Target, the ribonuclease E inhibitor RraB from Succinimonas (possibly a single domain): MTDKVVMNEEETDEIPLAAIKDVAFFNDLDEIRTESETIVNDLLQDGASPEEVIEIEHFFACTDFNKLEKFVVEIDGIFGENIDIGDAEETEDVDGSTIFTVDFASWHKIDADEIMQEIEKFIPVCNQYDVVYDSWGTQLDDEEDLEEDETAPDDK

Starting nanobody, numbered sequentially like the target: QVKLEESGGGSVQTGGSLRLTCAASGRTSIILVMGWFRQAPGKEREFVSGIRKRGIITGYADSVKGRFTISRDNAKNTVDLQMNSLKPEDTAIYYCAASTWGKGYDREEKYKYWGQGTQVTVSS

This is the structural model for those sequences.
Amino acid sequence: MTDKVVMNEEETDEIPLAAIKDVAFFNDLDEIRTESETIVNDLLQDGASPEEVIEIEHFFACTDFNKLEKFVVEIDGIFGENIDIGDAEETEDVDGSTIFTVDFASWHKIDADEIMQEIEKFIPVCNQYDVVYDSWGTQLDDEEDLEEDETAPDDK
Amino acid sequence: QVKLEESGGGSVQTGGSLRLTCAASGRTSIILVMGWFRQAPGKEREFVSGIRKRGIITGYADSVKGRFTISRDNAKNTVDLQMNSLKPEDTAIYYCAASTWGKGYDREEKYKYWGQGTQVTVSS
Repeated sequence: MTDKVVMNEEETDEIPLAAIKDVAFFNDLDEIRTESETIVNDLLQDGASPEEVIEIEHFFACTDFNKLEKFVVEIDGIFGENIDIGDAEETEDVDGSTIFTVDFASWHKIDADEIMQEIEKFIPVCNQYDVVYDSWGTQLDDEEDLEEDETAPDDK
Repeated sequence: QVKLEESGGGSVQTGGSLRLTCAASGRTSIILVMGWFRQAPGKEREFVSGIRKRGIITGYADSVKGRFTISRDNAKNTVDLQMNSLKPEDTAIYYCAASTWGKGYDREEKYKYWGQGTQVTVSS
């Protein structure tokens, strides 16, 4: 089971960030790899080409703005021009409390190993600064960025 | 492909509650954000609430804060909108939407997948 933190009395299925005492449990690389492999497979089955370089957006969350800023500085130092760091944003946790998020953009083929090599560099820094790795995704802006091809799954 | 299907709409009196459910099916792993939008008669569609994939990051339109609660159930691939203290101005068609991008989740143009909509009517 990926989330072992006990939910208190809240009716949500999700756990507030402040209730996560050890972000390393939350930032489980084996679980992130499994999810990333699923995302890649789903993108390919929706018609994306495995040779296509796509923009990947990684999302991070933290309850402490100062820790998030230090995390950003260290990541910037590791990656430099290979990553585009967005501005930190303030939003709400599931219990209504304030949390801070940041997103990073990078460019990769639709290949889980390539993407995981990058995430594997994020996670130790996340754990150092109590930053949660939320997820990654990709935005396809045009009408038909994903291409239907012969390998597209029969999902009807 | 991602398919979204709303349920739970209906009619209630002012002060009542409704719970909307959006069921996602297909290749749902690519979805970063699930959101609710609504369109009242004669008005443009507006953002109501959104929730990110791992369910710890949410957002609400000012008009519904404190009254509406968004949540998700990863095992069922569903997102719920609990609507309490309903007012006549909450009357609208409510749409579930999904995006593969996390930025700008309160803007409908960022959402690629849409449900058919479900009617919510709040009478005086």

All structures and binding outcomes here are computed, and none has been tested by experiment.

## Trial 1

Is my colleague right that S29M with Y105R binds more poorly than the parent sequence, meaning the best design so far?

Prediction: Yes, far more poorly. In the binder's CDR1, Ser29 hydrogen-bonds to target Asp42, which methionine's side chain cannot do. In CDR3, Arg105 loses tyrosine's bond to target Thr91, and binder Lys53 also loses its salt bridge to target Glu35. Losing these polar links probably explains the drop.

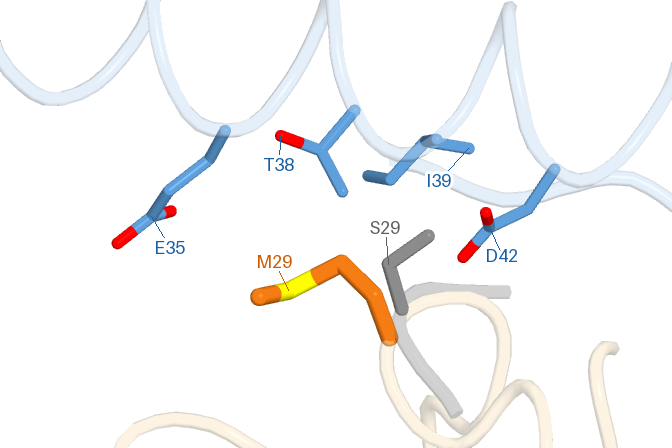
S29M beside target Thr38, Ile39 and Asp42, with the old side chain gray, the new one orange and target residues blue. Here and below, any dashes link polar atoms that lie close in one sampled model; the discussion ignores those that don't recur across predictions.

## Trial 2

What do S29D, I56T and Y105L do to affinity?

Prediction: They lower it. Binder Asp29 sets a negative charge beside target Asp42, and Leu105 makes no lasting contact. The binder shifts, and its CDR2 Thr56 gains a hydrogen bond to target Asp134, apparently too little to compensate.

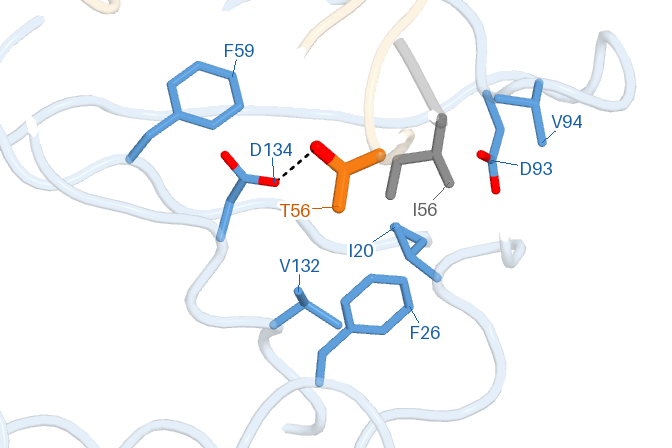
I56T near target Ile20, Phe26 and Asp134.

## Trial 3

Can you tell me how W101Y and K112I affect affinity?

Prediction: They raise it, and both enter the parent sequence. In CDR3, Tyr101 keeps target Gln139 but gives up tryptophan's contacts with Glu55, Glu57 and Thr138. Binder Lys103 now forms a salt bridge with target Glu57, while position 112 still only grazes the target. The contacts do not clearly explain the gain.

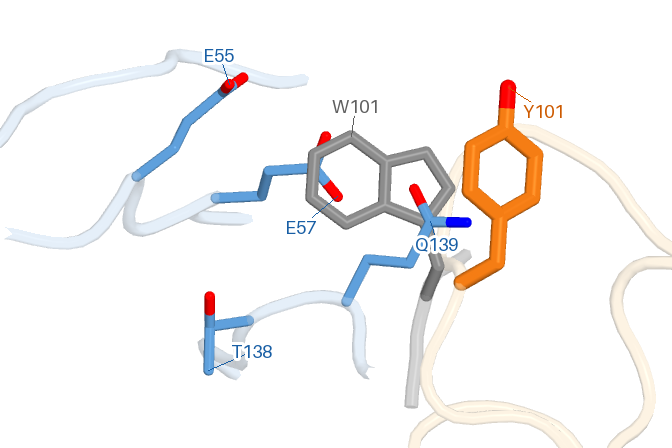
W101Y near target Glu55, Glu57, Thr138 and Gln139.

## Trial 4

Does K53Y with T58R weaken binding, as my colleague thinks?

Prediction: Yes, binding weakens. In CDR2, uncharged Tyr53 cannot keep lysine's salt bridge to target Glu35. Binder Arg58 loses threonine's hydrogen bonds along target Thr91, Glu92 and Asp93, and the binder shifts. Either loss could be responsible.

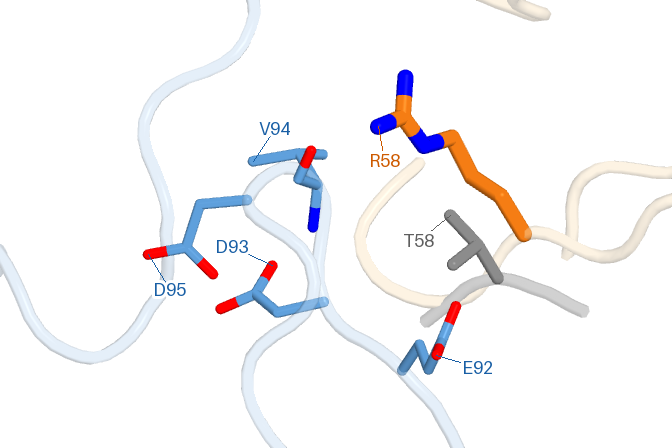
T58R beside target Glu92, Asp93 and Val94.

## Trial 5

What do R54K and I112T do to affinity?

Prediction: They lower it sharply. Binder Lys54 keeps arginine's bonds to the backbone of target Phe26 and Tyr133, while Thr112 loses only a glancing contact. The binder shifts, and its Ile56 and Ile57 lose contacts, but the local changes hardly explain so large a fall.

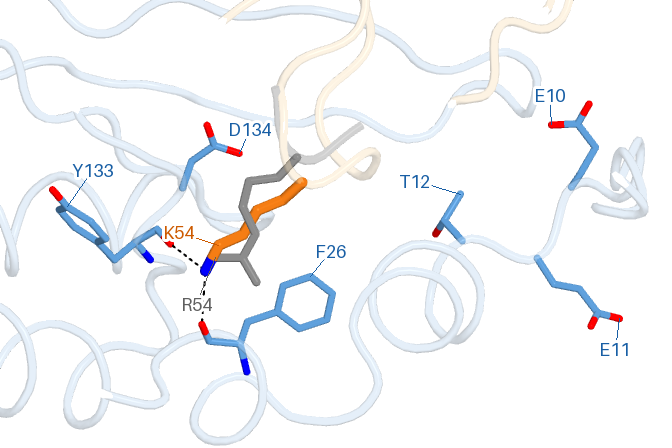
R54K near target Phe26, Tyr133 and Asp134.

## Trial 6

Can you tell me the effect of R27L and S29E?

Prediction: Affinity falls. Binder Leu27 still lies against the target helix but loses arginine's hydrogen bond to Gln45 and salt bridge to Asp46. Binder Glu29 brings a negative charge near target Glu35, so repulsion probably contributes.

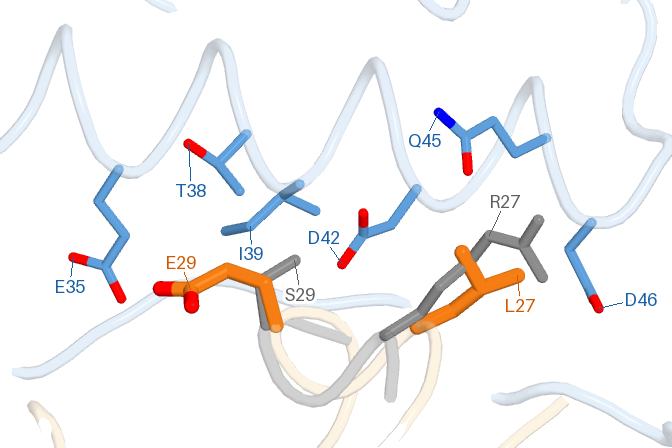
S29E and R27L along target Glu35, Asp42, Gln45 and Asp46.

## Trial 7

My colleague expects L32H with Y105R to bind more poorly; do you agree?

Prediction: Yes, much more poorly. In CDR1, His32 trades leucine's packing against target Phe59 and Gly137 for contact with Trp136 and a hydrogen bond to Ser135. This spot may prefer a nonpolar side chain. However, binder Arg105, which only brushes target Thr91, also accompanies the large drop in trial 1.

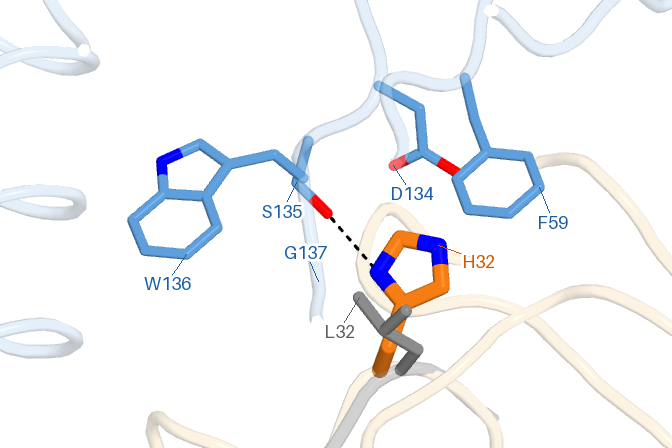
L32H among target Phe59, Ser135, Trp136 and Gly137.

## Trial 8

What do S29I and T58V do to affinity?

Prediction: Nothing meaningful, and the parent sequence stays. Both edits remove a hydroxyl: binder Ile29 loses the bond to target Asp42, and Val58 loses those along target residues 91 to 93. The binder shifts, and a new salt bridge from its Arg27 to target Asp42 may compensate.

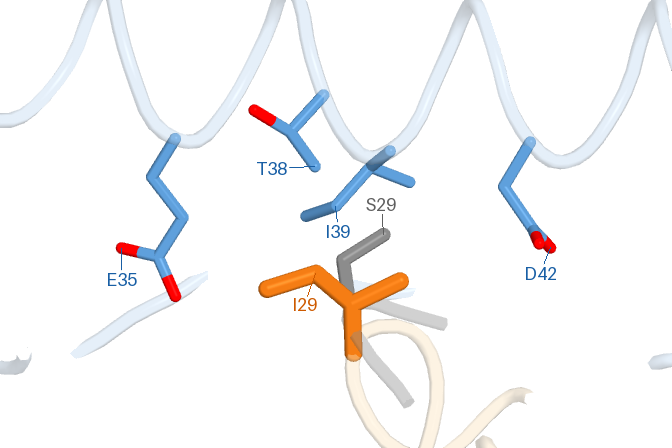
S29I beside target Thr38, Ile39 and Asp42.

## Trial 9

Can you tell me what R27S, R52W and I57V do to affinity?

Prediction: They raise it, and all are carried forward. Binder Ser27 replaces the salt bridge to target Asp46 with a hydrogen bond, and neighbouring Ser29 gains bonds to the backbone of target Thr38 and Ile39. In CDR2, Trp52 lies against target Phe59 and Asp134 as arginine did, while the smaller Val57 keeps target Ile99 and Thr101. A closer CDR1 fit or aromatic packing could explain the gain, though no edit is isolated.

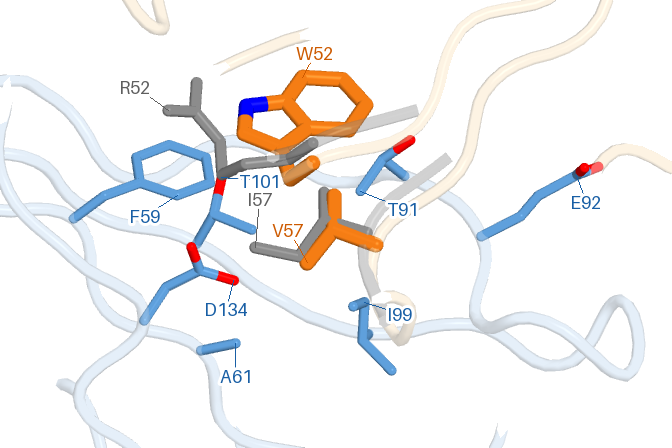
I57V and R52W near target Phe59, Ile99, Thr101 and Asp134.

## Trial 10

Is it true, as my colleague thinks, that combining I30R, R54S and K103G weakens binding?

Prediction: No, binding is comparable, and the parent sequence stays. Binder Arg30 keeps isoleucine's packing on target Asp42 and Leu43 and adds salt bridges to Asp46 and Glu143. However, Ser54 loses its bonds to the backbone of target Phe26 and Tyr133, and Gly103 loses the salt bridge to target Asp103. Gains and losses may cancel.

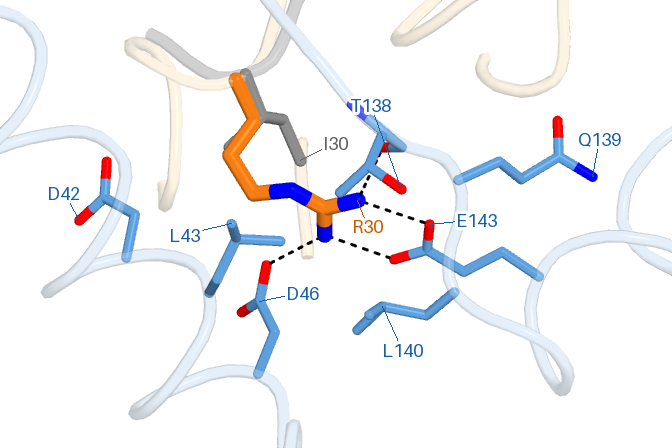
I30R among target Leu43, Asp46, Leu140 and Glu143.

## Trial 11

What do S27N and T58I do to affinity?

Prediction: They lower it. Binder Asn27 preserves the bond to target Asp46, but Ile58 loses threonine's hold on target residues 91 to 94. The binder shifts, and its Val57 loses packing. Since valine at 58 was tolerated in trial 8, added bulk may matter more than the missing hydroxyl.

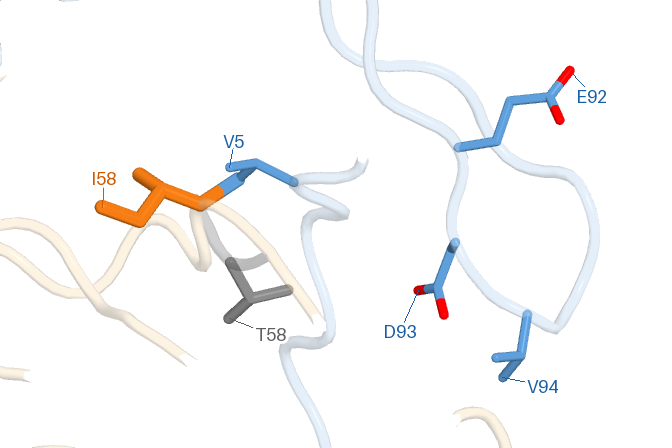
T58I near target Glu92, Asp93 and Val94.

## Trial 12

Can you tell me how S27R, R54S and T58I affect affinity?

Prediction: It drops. Binder Arg27 regains its salt bridge to target Asp46, but Ser54 retains only a bond to target Asp134, and Ile58 merely grazes target Thr91. The binder shifts again, probably reflecting a looser CDR2.

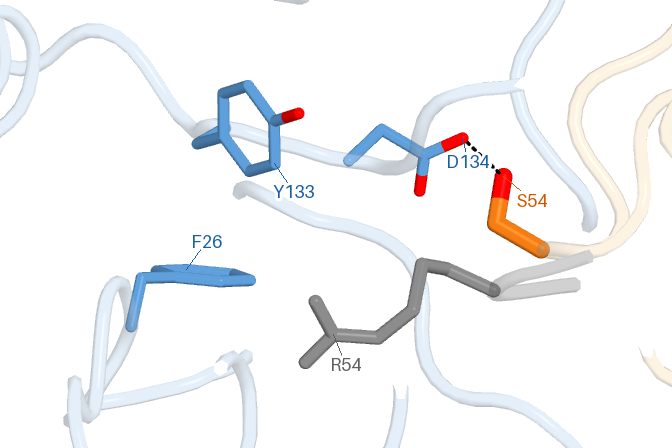
R54S near target Phe26, Tyr133 and Asp134.

## Trial 13

Would you agree with my colleague that T100H with G102L binds more poorly?

Prediction: Yes, it does. Binder Thr100 ties CDR3 to the backbone of target Thr138 and Leu140, whereas histidine keeps only part of the link to Thr138. Binder Leu102 adds packing on target Phe59, apparently not enough to offset this.

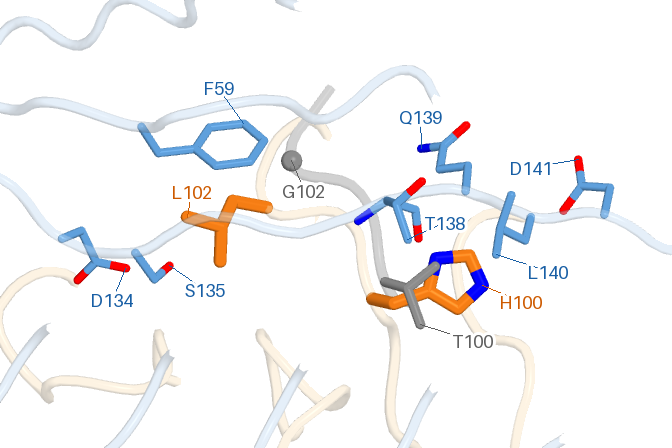
T100H and G102L near target Phe59, Thr138, Gln139 and Leu140.

## Trial 14

What do R54V and T100S do to affinity?

Prediction: They lower it. Binder Val54 still touches target Phe26 and Asp134, but its side chain cannot donate arginine's hydrogen bonds. Binder Ser100 holds target Thr138 yet lets go of Leu140. Both losses may contribute.

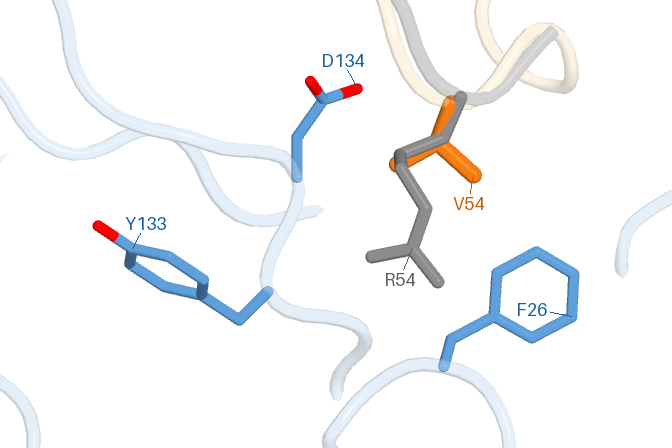
R54V beside target Phe26, Tyr133 and Asp134.

## Trial 15

Can you tell me the effect of G55M and G102Y?

Prediction: Affinity falls. Binder Met55 and Tyr102 both reach target Asp134, and Tyr102 also contacts target Glu57 and Phe59. Meanwhile, binder Ser29, Val57 and Thr58 lose contacts. The loops may need glycine's small size or flexibility at one or both positions.

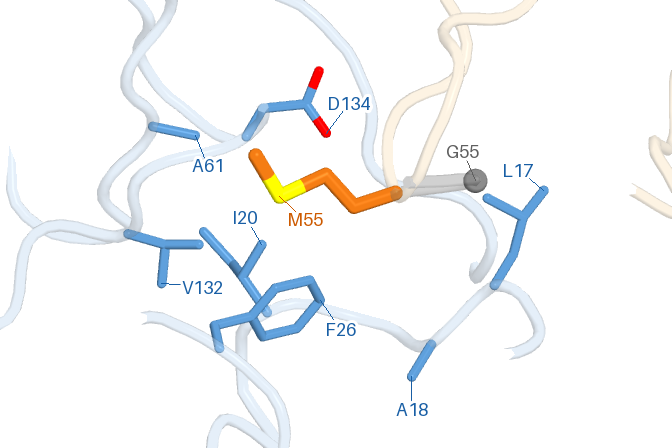
G55M near target Ile20, Phe26, Val132 and Asp134.

## Trial 16

Is my colleague right that combining S27G, L32D and T100S weakens binding?

Prediction: Yes, greatly. Binder Gly27 loses the bond to target Asp46, and Asp32, although bonded to target Ser135, puts a negative charge beside Asp134. Binder Ser100 keeps threonine's contacts this time, so the CDR1 edits are the likelier cause.

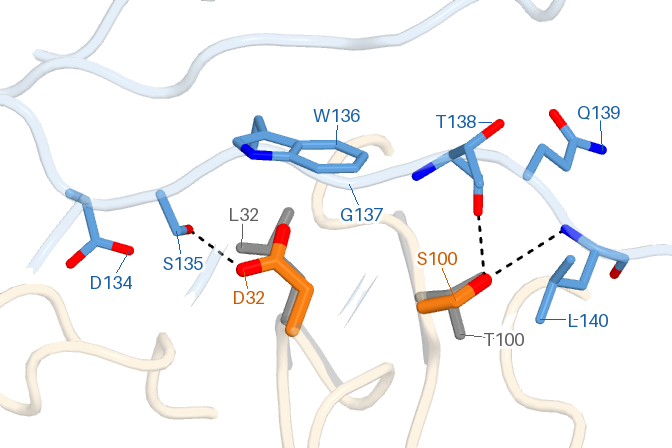
T100S and L32D near target Asp134, Ser135, Thr138 and Leu140.

## Trial 17

What do S27A and I30D do to affinity?

Prediction: They lower it steeply. Binder Ala27 has no hydroxyl to offer target Asp46. Binder Asp30 gives up packing on target Asp42 and Leu43 and sits near Asp46, which probably repels it.

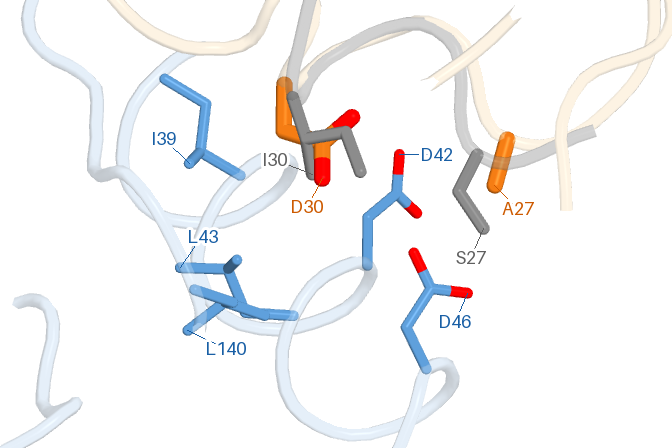
I30D and S27A beside target Asp42, Leu43 and Asp46.

## Trial 18

Can you tell me what I30R and Y105F do to affinity?

Prediction: They raise it, and both are kept. Binder Arg30 again bridges target Asp46 and Glu143, packs against Leu43 and Leu140, and bonds to the backbone of Thr138, now with binder Arg54 and Lys103 in place. Binder Phe105, like tyrosine, only skims target Thr91. Arg30 is the likelier source of the gain, though it is never tested alone.

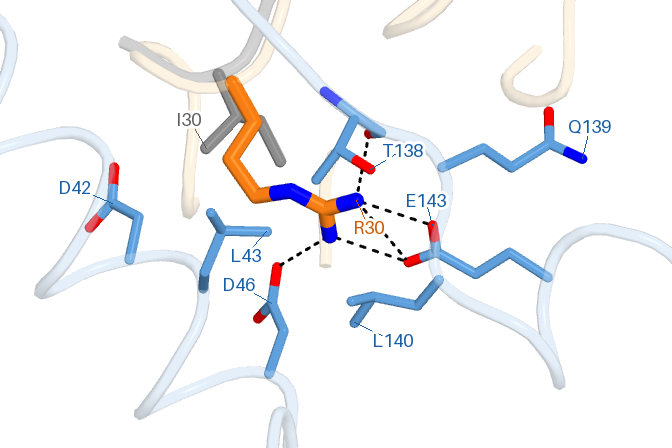
I30R among target Asp46, Thr138, Leu140 and Glu143.

## What the target wants

The best design carries R27S, I30R, R52W, I57V, W101Y, Y105F and K112I. It is predicted to bind far better than the start, with a confidently modelled interface.

Final sequence: QVKLEESGGGSVQTGGSLRLTCAASGSTSRILVMGWFRQAPGKEREFVSGIWKRGIVTGYADSVKGRFTISRDNAKNTVDLQMNSLKPEDTAIYYCAASTYGKGFDREEKYIYWGQGTQVTVSS

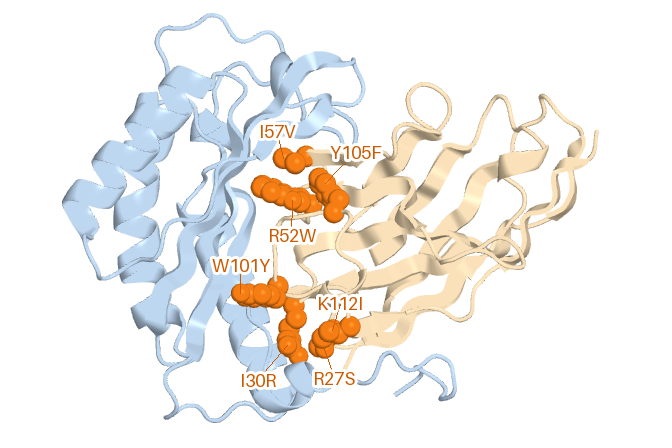
The final complex, with the target pale blue, the binder pale orange and the changed side chains as orange spheres.

Because edits come in groups, each preference is an inference. In CDR1, the predictions favor serines at 27 and 29 to hydrogen-bond with the target's acidic helix, arginine at 30 to reach target Asp46 and Glu143, and nonpolar Leu32 against target Phe59 and Trp136.

In CDR2, they favor aromatic Trp52 on target Phe59, positive Lys53 at target Glu35, Arg54 bonding to the target backbone at Phe26 and Tyr133, and a compact residue such as threonine at 58. In CDR3, they favor Thr100 against the backbone of target Thr138, Tyr101 beside target Gln139, and Lys103 between target Glu89 and Asp103.

The predictions argue against acidic side chains at binder positions 29, 30 and 32, and against bulk at 55, 58 and 102. Positive charge seems useful where it finds a partner: Arg105 finds none, and both designs carrying it are predicted to bind far more weakly.